Biochemist: What stands out at this site on glutathione S-transferase from Andropogoneae?

Structural biologist: A tryptophan, set in a largely helical surface where hydrophobic side chains mix with charged ones. Every structure and outcome here is a model's prediction, with no assay behind it.

Biochemist: The target's sequence is: MARFWASFIDEKFLASWLKAGRGKTDEEKADGLKLTLAAVETLEGAFMECSKGKPFFGGDSVGYLDIALGALVAWMRAAEARHGLRLFDASRSPLLEKWVERFSELDEVVLVMPDIDRLVELGKVREAAAAAAAAVNS

The starting 70-residue minibinder is: MSKKEQLVELMKNSENEMVREGGEKIEKIPSDKISFLMLKLLALYVLKDAQVAEPDSAPPGSDIYEFINQ

Modelled complex:
Amino acid sequence: MARFWASFIDEKFLASWLKAGRGKTDEEKADGLKLTLAAVETLEGAFMECSKGKPFFGGDSVGYLDIALGALVAWMRAAEARHGLRLFDASRSPLLEKWVERFSELDEVVLVMPDIDRLVELGKVREAAAAAAAAVNS
Amino acid sequence: MSKKEQLVELMKNSENEMVREGGEKIEKIPSDKISFLMLKLLALYVLKDAQVAEPDSAPPGSDIYEFINQ
Repeated sequence: MARFWASFIDEKFLASWLKAGRGKTDEEKADGLKLTLAAVETLEGAFMECSKGKPFFGGDSVGYLDIALGALVAWMRAAEARHGLRLFDASRSPLLEKWVERFSELDEVVLVMPDIDRLVELGKVREAAAAAAAAVNS
Repeated sequence: MSKKEQLVELMKNSENEMVREGGEKIEKIPSDKISFLMLKLLALYVLKDAQVAEPDSAPPGSDIYEFINQ
């Protein structure tokens, strides 16, 4: 049931988002961001269909899709802290924006969620490495 | 070994530092406070998180994926 959307999260949303941050050229990064924002719109529709008005992708409780997308929440917050862009925002994706709040407040998630400052620093290191690699290849 | 202990051992034996750290965090959750379904979902969370940190590397945790899908 959830295999299509789990693959979409990994192969479309995450892949395009990683390109936005770590692309080899400014054009690759811009294309990645455009594709990421399009994927957010698609995922907003997926949430509506999967949740059927309930709090989570899994309905009344956390399911597989909530984890598949929810594992990216700390990284989304780290990217927002670094770049100021909120991917799941109330005007573009109100259902996902509220879902992020609910998912992030789950006691079990709070316990395993990585430190946002650590992820900010990792993102800086990875982006610098990508920029350095692009300079060598140019 | 309980299913939780087996999962935690797999995670703590991972070559990936973030997966090992995730296993240590999950180990501290009291077994009577969490279902095995949620433990599996948190392991998937940790595996996805580790992949995002090193996206060009092979995905960590194939043995962990096999364990949680049985």

How do they meet?

Structural biologist: Mainly through the binder's third helix, which runs from the target's Val62 and Ile67 to that tryptophan, Trp75. Substitutions are always in the binder, and the partners we name belong to the target. Each variant is built on and compared with the reference, the best design so far.

Biochemist: First come Ile29Phe, Leu42Asn and Pro55Gln. Ile29 touches Leu111, Leu42 lies against Glu108 and Val112, and Pro55 meets Leu18 and Arg22. What happens?

Structural biologist: Predicted binding is reduced, and the model cannot place the binder reliably. Three nonpolar residues change together, so none can be singled out.

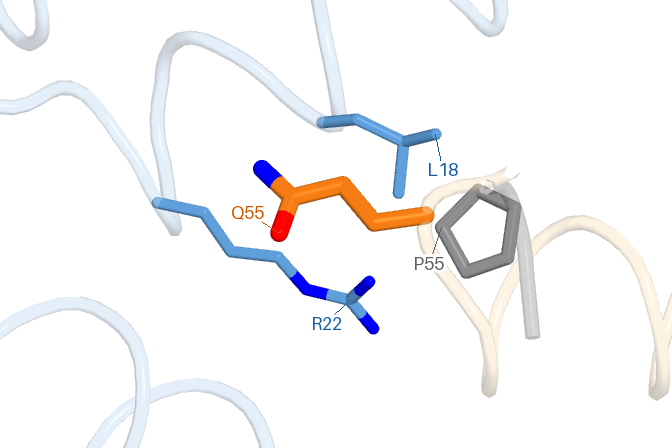
Pro55Gln near the target's Leu18 and Arg22, with the old side chain gray, the new one orange and target residues blue. In every panel, a dashed line is a polar contact in that particular model; the text goes by what most predictions agree on, which may be fewer bonds.

Biochemist: What about Leu42Asp alone, at that contact with Glu108 and Val112?

Structural biologist: It is less likely to bind, by the model. Asp42 touches only Val112, and the binder shifts, losing the salt bridge from its Glu21 to Arg118. A carboxylate probably sits poorly between a valine and another acid.

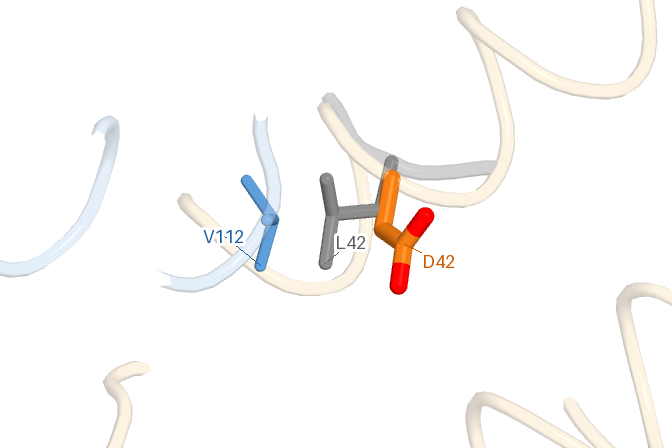
Leu42Asp beside the target's Val112, with the old binder superimposed on the new pose.

Biochemist: And Leu44Phe, where the leucine touches Tyr64?

Structural biologist: Predicted binding improves, making this the reference. Phe44 keeps Tyr64 and reaches Ile67, Ala68 and Ala71, so the ring seems to cover nonpolar surface that leucine leaves open. The pose also shifts, bringing the binder's Leu37 onto the target.

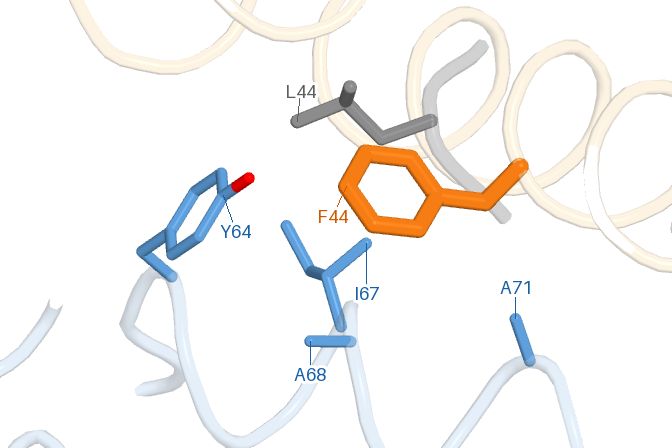
Leu44Phe with the target's Tyr64, Ile67, Ala68 and Ala71.

Biochemist: The binder's Met18 only grazes Arg126. How does Met18Phe fare?

Structural biologist: We expect a weaker binder. Phe18 makes no consistent contact, and small rearrangements around the binder's Val52 offer no clear explanation.

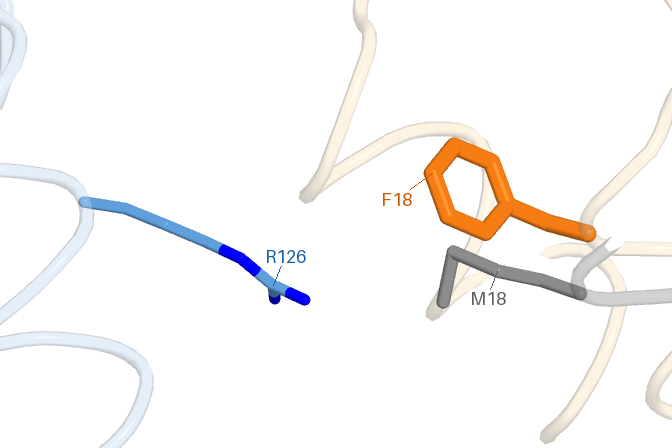
Met18Phe and the target's Arg126.

Biochemist: Now Leu41Ser, Phe44Trp and Lys48Tyr. Leu41 contacts Ile67, Phe103, Val109 and Val112; Phe44 covers the Tyr64 patch; Lys48 touches Leu72 and forms a salt bridge with Asp10.

Structural biologist: Predicted binding falls sharply, with no trustworthy pose. Lost hydrophobic packing, a bulkier ring or the missing charge could each contribute.

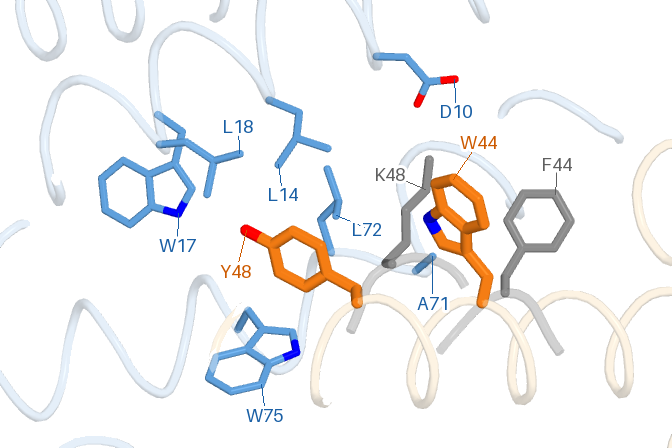
Lys48Tyr and Phe44Trp with target residues including Asp10, Leu14, Ala71, Leu72 and Trp75.

Biochemist: What does Leu37Phe do? The leucine rests on Ile67 and Glu108.

Structural biologist: Predicted binding is essentially unchanged, so the reference stays. Phe37 adds Val62 and Val109, a reminder that more contact need not mean a better design.

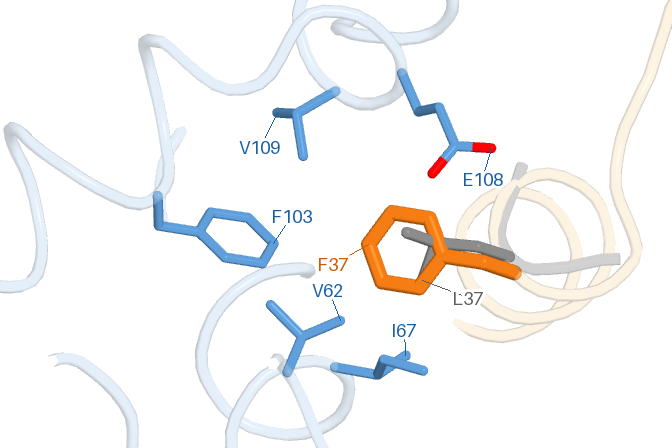
Leu37Phe with the target's Val62, Ile67, Phe103, Glu108 and Val109.

Biochemist: And Val52Lys? The valine touches Leu14 and Leu18, and its backbone hydrogen-bonds to Arg22.

Structural biologist: The variant is far less likely to bind, by the model, and has no dependable placement. A positive charge among leucines, near an arginine, is plausibly costly.

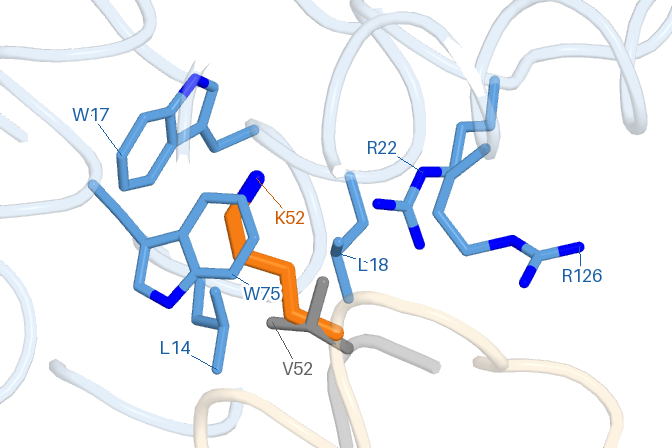
Val52Lys with the target's Leu14, Trp17, Leu18, Arg22, Trp75 and Arg126.

Biochemist: Leu41 sits against Ile67, Phe103, Val109 and Val112. What about Leu41Ala?

Structural biologist: A much weaker binder is expected, again without a credible pose. Alanine is presumably too short to fill that hydrophobic space, which suggests the earlier serine was also a liability.

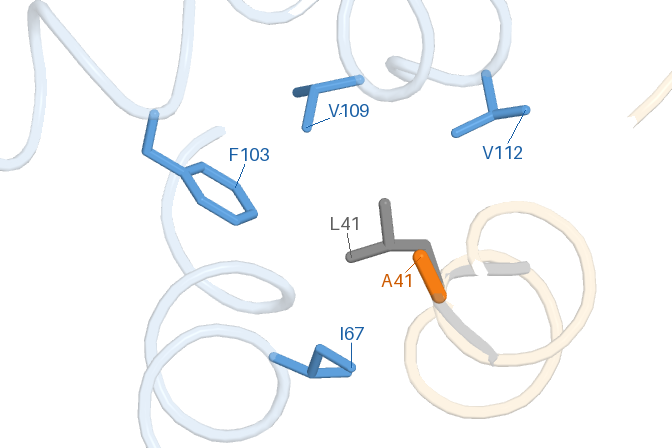
Leu41Ala, superimposed on the earlier design's pose, with the target's Ile67, Phe103, Val109 and Val112.

Biochemist: Then Leu37Glu, replacing the leucine on Ile67 and Glu108?

Structural biologist: Predicted binding improves greatly, and this becomes the reference. Glu37 itself has no stable partner. The binder shifts, restoring its Glu21 bridge to Arg118 and its Ile29 contact with Leu111, while its Leu41 reaches Val62. Perhaps leucine and phenylalanine both hold a less favorable pose that glutamate releases.

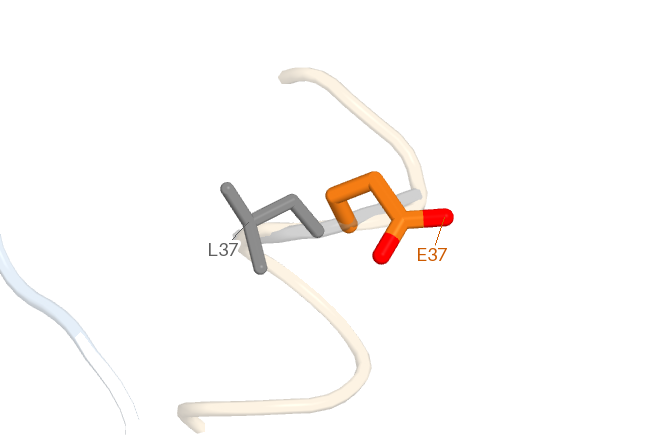
Leu37Glu, with the old binder superimposed on the new pose and no target residue near enough to draw.

Biochemist: Next are Met38Lys, Asp49Asn and Ala53Ser. Met38 touches Glu108. Asp49 hydrogen-bonds to Trp75 and rests on Pro114, while Ala53 touches Trp75 and bonds to Arg126 through its backbone.

Structural biologist: Predicted binding is greatly reduced. That is despite a salt bridge from Lys38 to Glu108, and Asn49 and Ser53 both staying with Trp75. The binder's Leu41 and Tyr45 lose some packing, but we cannot tell which substitution is responsible.

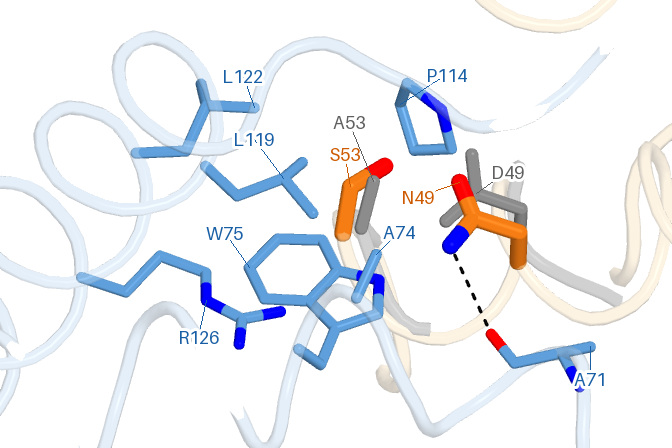
Asp49Asn and Ala53Ser with target residues including Ala71, Trp75, Pro114 and Arg126.

Biochemist: What of Leu42Tyr, Lys48Ile and Pro55Asp? Leu42 meets Glu108 and Val112, Lys48 pairs with Asp10 across Ala68 and Ala71, and Pro55 touches Leu18.

Structural biologist: By the model, binding is much less likely, and no convincing pose emerges. Isoleucine cannot form the salt bridge, though the other substitutions may matter too.

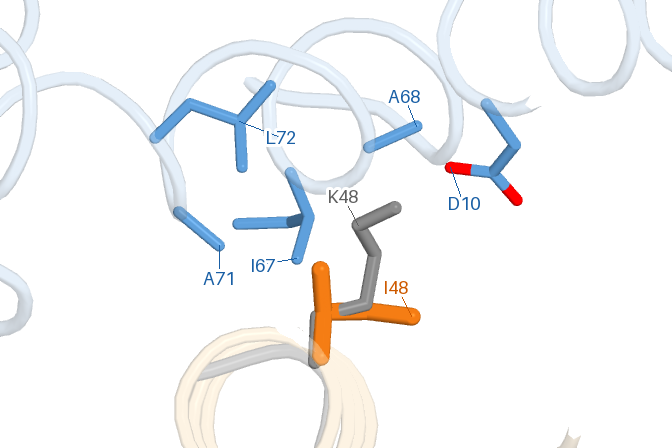
Lys48Ile, superimposed on the earlier design's pose, with the target's Asp10, Ile67, Ala68, Ala71 and Leu72.

Biochemist: And Asn16Asp, Phe44Leu and Glu54Arg? Asn16 has no regular partner, Phe44 covers Tyr64, Ile67 and Ala68, and Glu54 brushes Arg126.

Structural biologist: Predicted binding stays about level, and the reference holds. Leu44 keeps only Tyr64, and neither Asp16 nor Arg54 engages the target. Either the ring matters less in this pose or the other substitutions compensate.

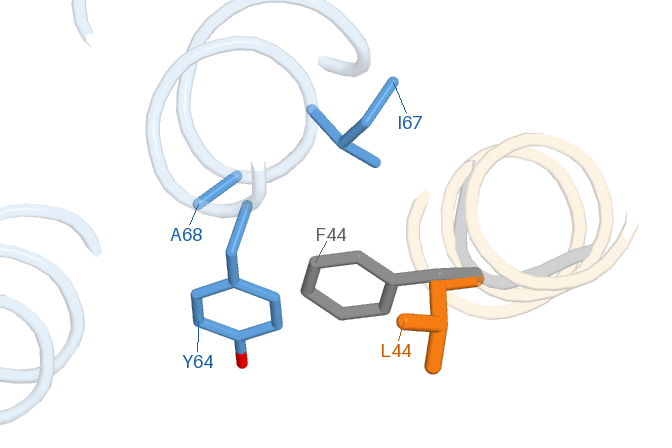
Phe44Leu with the target's Tyr64, Ile67 and Ala68.

Biochemist: How about Leu42Val, at the contact with Glu108 and Val112?

Structural biologist: We expect a far weaker binder. Val42 reaches only Val112, and the binder's Leu41 loses Val62. As with aspartate, the shorter side chain misses Glu108. Valine also favors helices less than leucine does, so hydrophobicity alone seems insufficient.

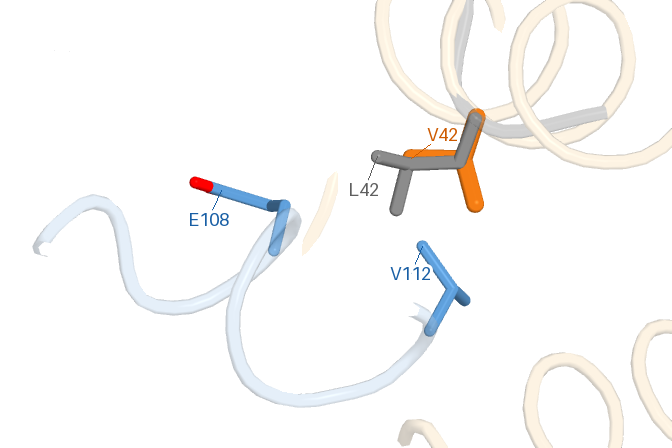
Leu42Val with the target's Glu108 and Val112.

Biochemist: Now Tyr45Ile, Ala53Ser and Pro55Leu. Tyr45 contacts Ile67, Ala71, Phe103, Val112, Met113 and Pro114. Ala53 meets Trp75 and Arg126, and Pro55 touches Leu18.

Structural biologist: Predicted binding drops steeply. Ser53 and Leu55 keep their partners, but Ile45 loses Phe103, Met113 and Pro114. The missing ring is a reasonable suspect, although it is not tested alone.

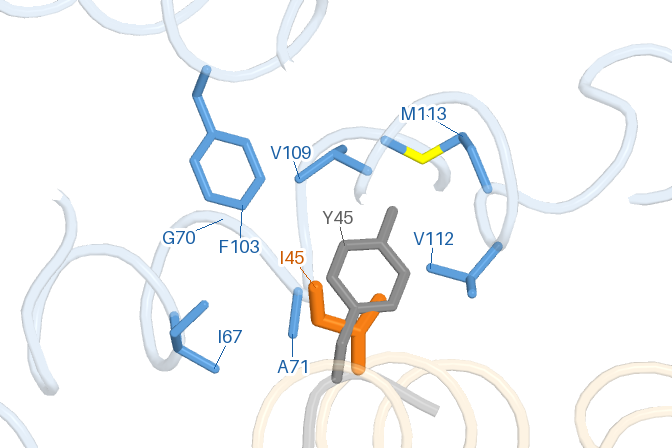
Tyr45Ile with target residues including Ile67, Ala71, Phe103, Val112 and Met113.

Biochemist: What does Lys48Phe do, where lysine lies over Ala68 and Ala71 and pairs with Asp10?

Structural biologist: It makes binding far less likely, by the model. Phe48 keeps both alanines and adds Tyr64 and Ile67, but the salt bridge goes and neighboring binder residues lose contacts. Packing apparently cannot replace the charge, consistent with the variants carrying tyrosine or isoleucine here.

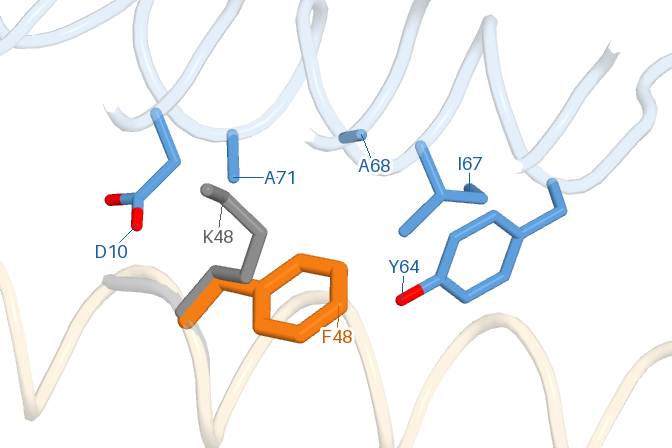
Lys48Phe with the target's Asp10, Tyr64, Ile67, Ala68 and Ala71.

Biochemist: Then Lys25Arg, Val52Met and Ala53Trp? Lys25 skims Leu111, Val112 and Met113. Val52 and Ala53 both touch Trp75, and Ala53's backbone bonds to Arg126.

Structural biologist: A stronger binder is expected, and it becomes the reference. Arg25 hydrogen-bonds to the backbone of Met113, Met52 adds Leu14 and Leu72, and Trp53 adds Arg118, Leu119 and Leu122. Larger nonpolar side chains plausibly fill the space around Trp75, but the three substitutions share the credit.

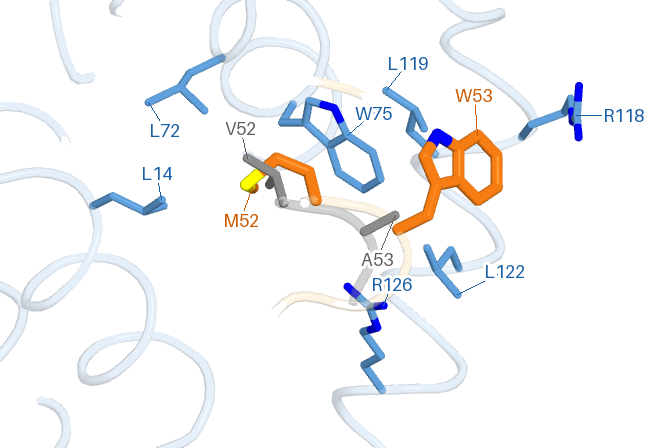
Ala53Trp and Val52Met with the target's Leu14, Leu72, Trp75, Arg118, Leu119, Leu122 and Arg126.

Biochemist: And Arg25Gln, Phe44Leu and Asp56Glu? Arg25 bonds to Met113's backbone, Phe44 covers Tyr64, Ile67 and Ala68, and Asp56 forms a salt bridge with Arg22.

Structural biologist: Predicted binding is reduced. Gln25 trades the hydrogen bond for contact with Leu111, Leu44 loses Ala68, and Glu56 leaves Arg22. Since an earlier variant tolerates Leu44, the lost polar contacts may contribute.

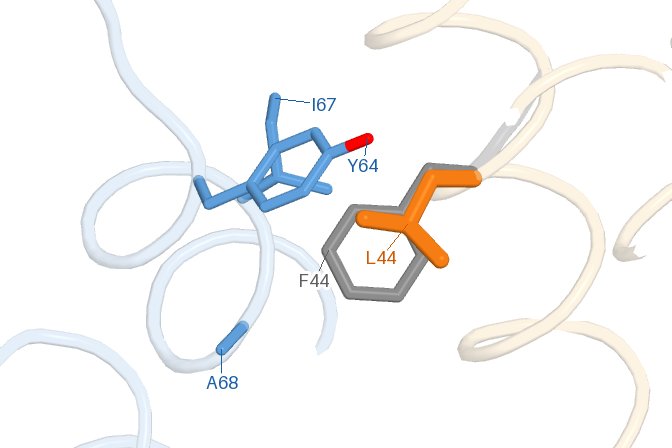
Phe44Leu beside the target's Tyr64, Ile67 and Ala68.

Biochemist: What about Asp49Asn alone? The aspartate hydrogen-bonds to Trp75 and touches Pro114.

Structural biologist: The model expects a much weaker binder. Asn49 keeps both interactions, and although the binder's Leu42 loses Val112, the contacts hardly explain so large a fall. A charged carboxylate may accept tryptophan's hydrogen bond better than an amide does. This substitution could also account for the earlier variant containing it.

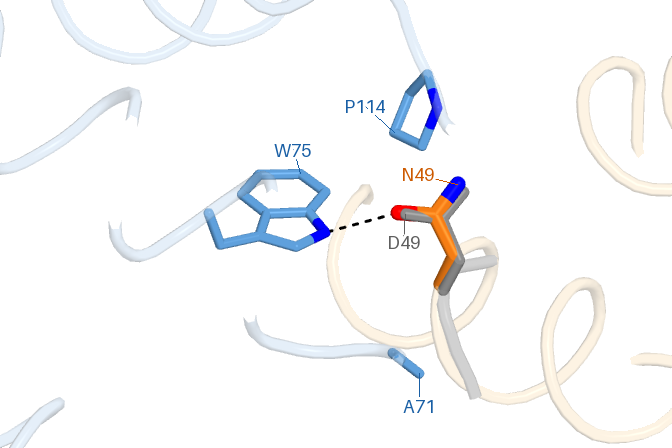
Asp49Asn with the target's Ala71, Trp75 and Pro114.

Biochemist: Which design is best overall?

Structural biologist: The one carrying Leu44Phe, Leu37Glu, Lys25Arg, Val52Met and Ala53Trp. It has a confidently modelled interface and is predicted to be far more likely to bind than the starting design.

Its sequence is: MSKKEQLVELMKNSENEMVREGGERIEKIPSDKISFEMLKLLAFYVLKDAQMWEPDSAPPGSDIYEFINQ

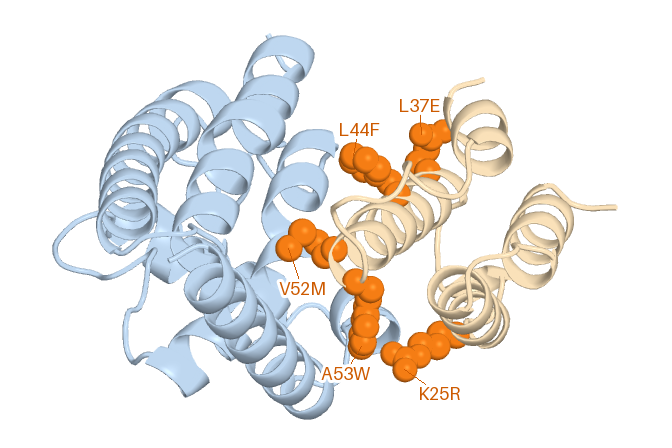
The whole final complex, with the target pale blue, the binder pale orange and side chains that differ from the start as orange spheres.

Biochemist: So what does this target want from a binder?

Structural biologist: The predictions favor a helix with a hydrophobic face and precisely placed charges. On the binder, that means leucines at 41 and 42, against Ile67 and Val112 respectively, and phenylalanine at 44 by Tyr64, though its benefit may depend on context. Lys48 should pair with Asp10, and Asp49 should bond to Trp75. Tyr45 reaching Phe103, Met52 and Trp53 surrounding Trp75, and Arg25 bonding to Met113 are also favored, on evidence from combined substitutions only. At 37, a glutamate that stays clear of the target is preferred to hydrophobic packing.

The predictions argue against shortening the side chains at 41 or 42, removing the charge at 48 or 49, and putting lysine among the target's leucines at binder position 52.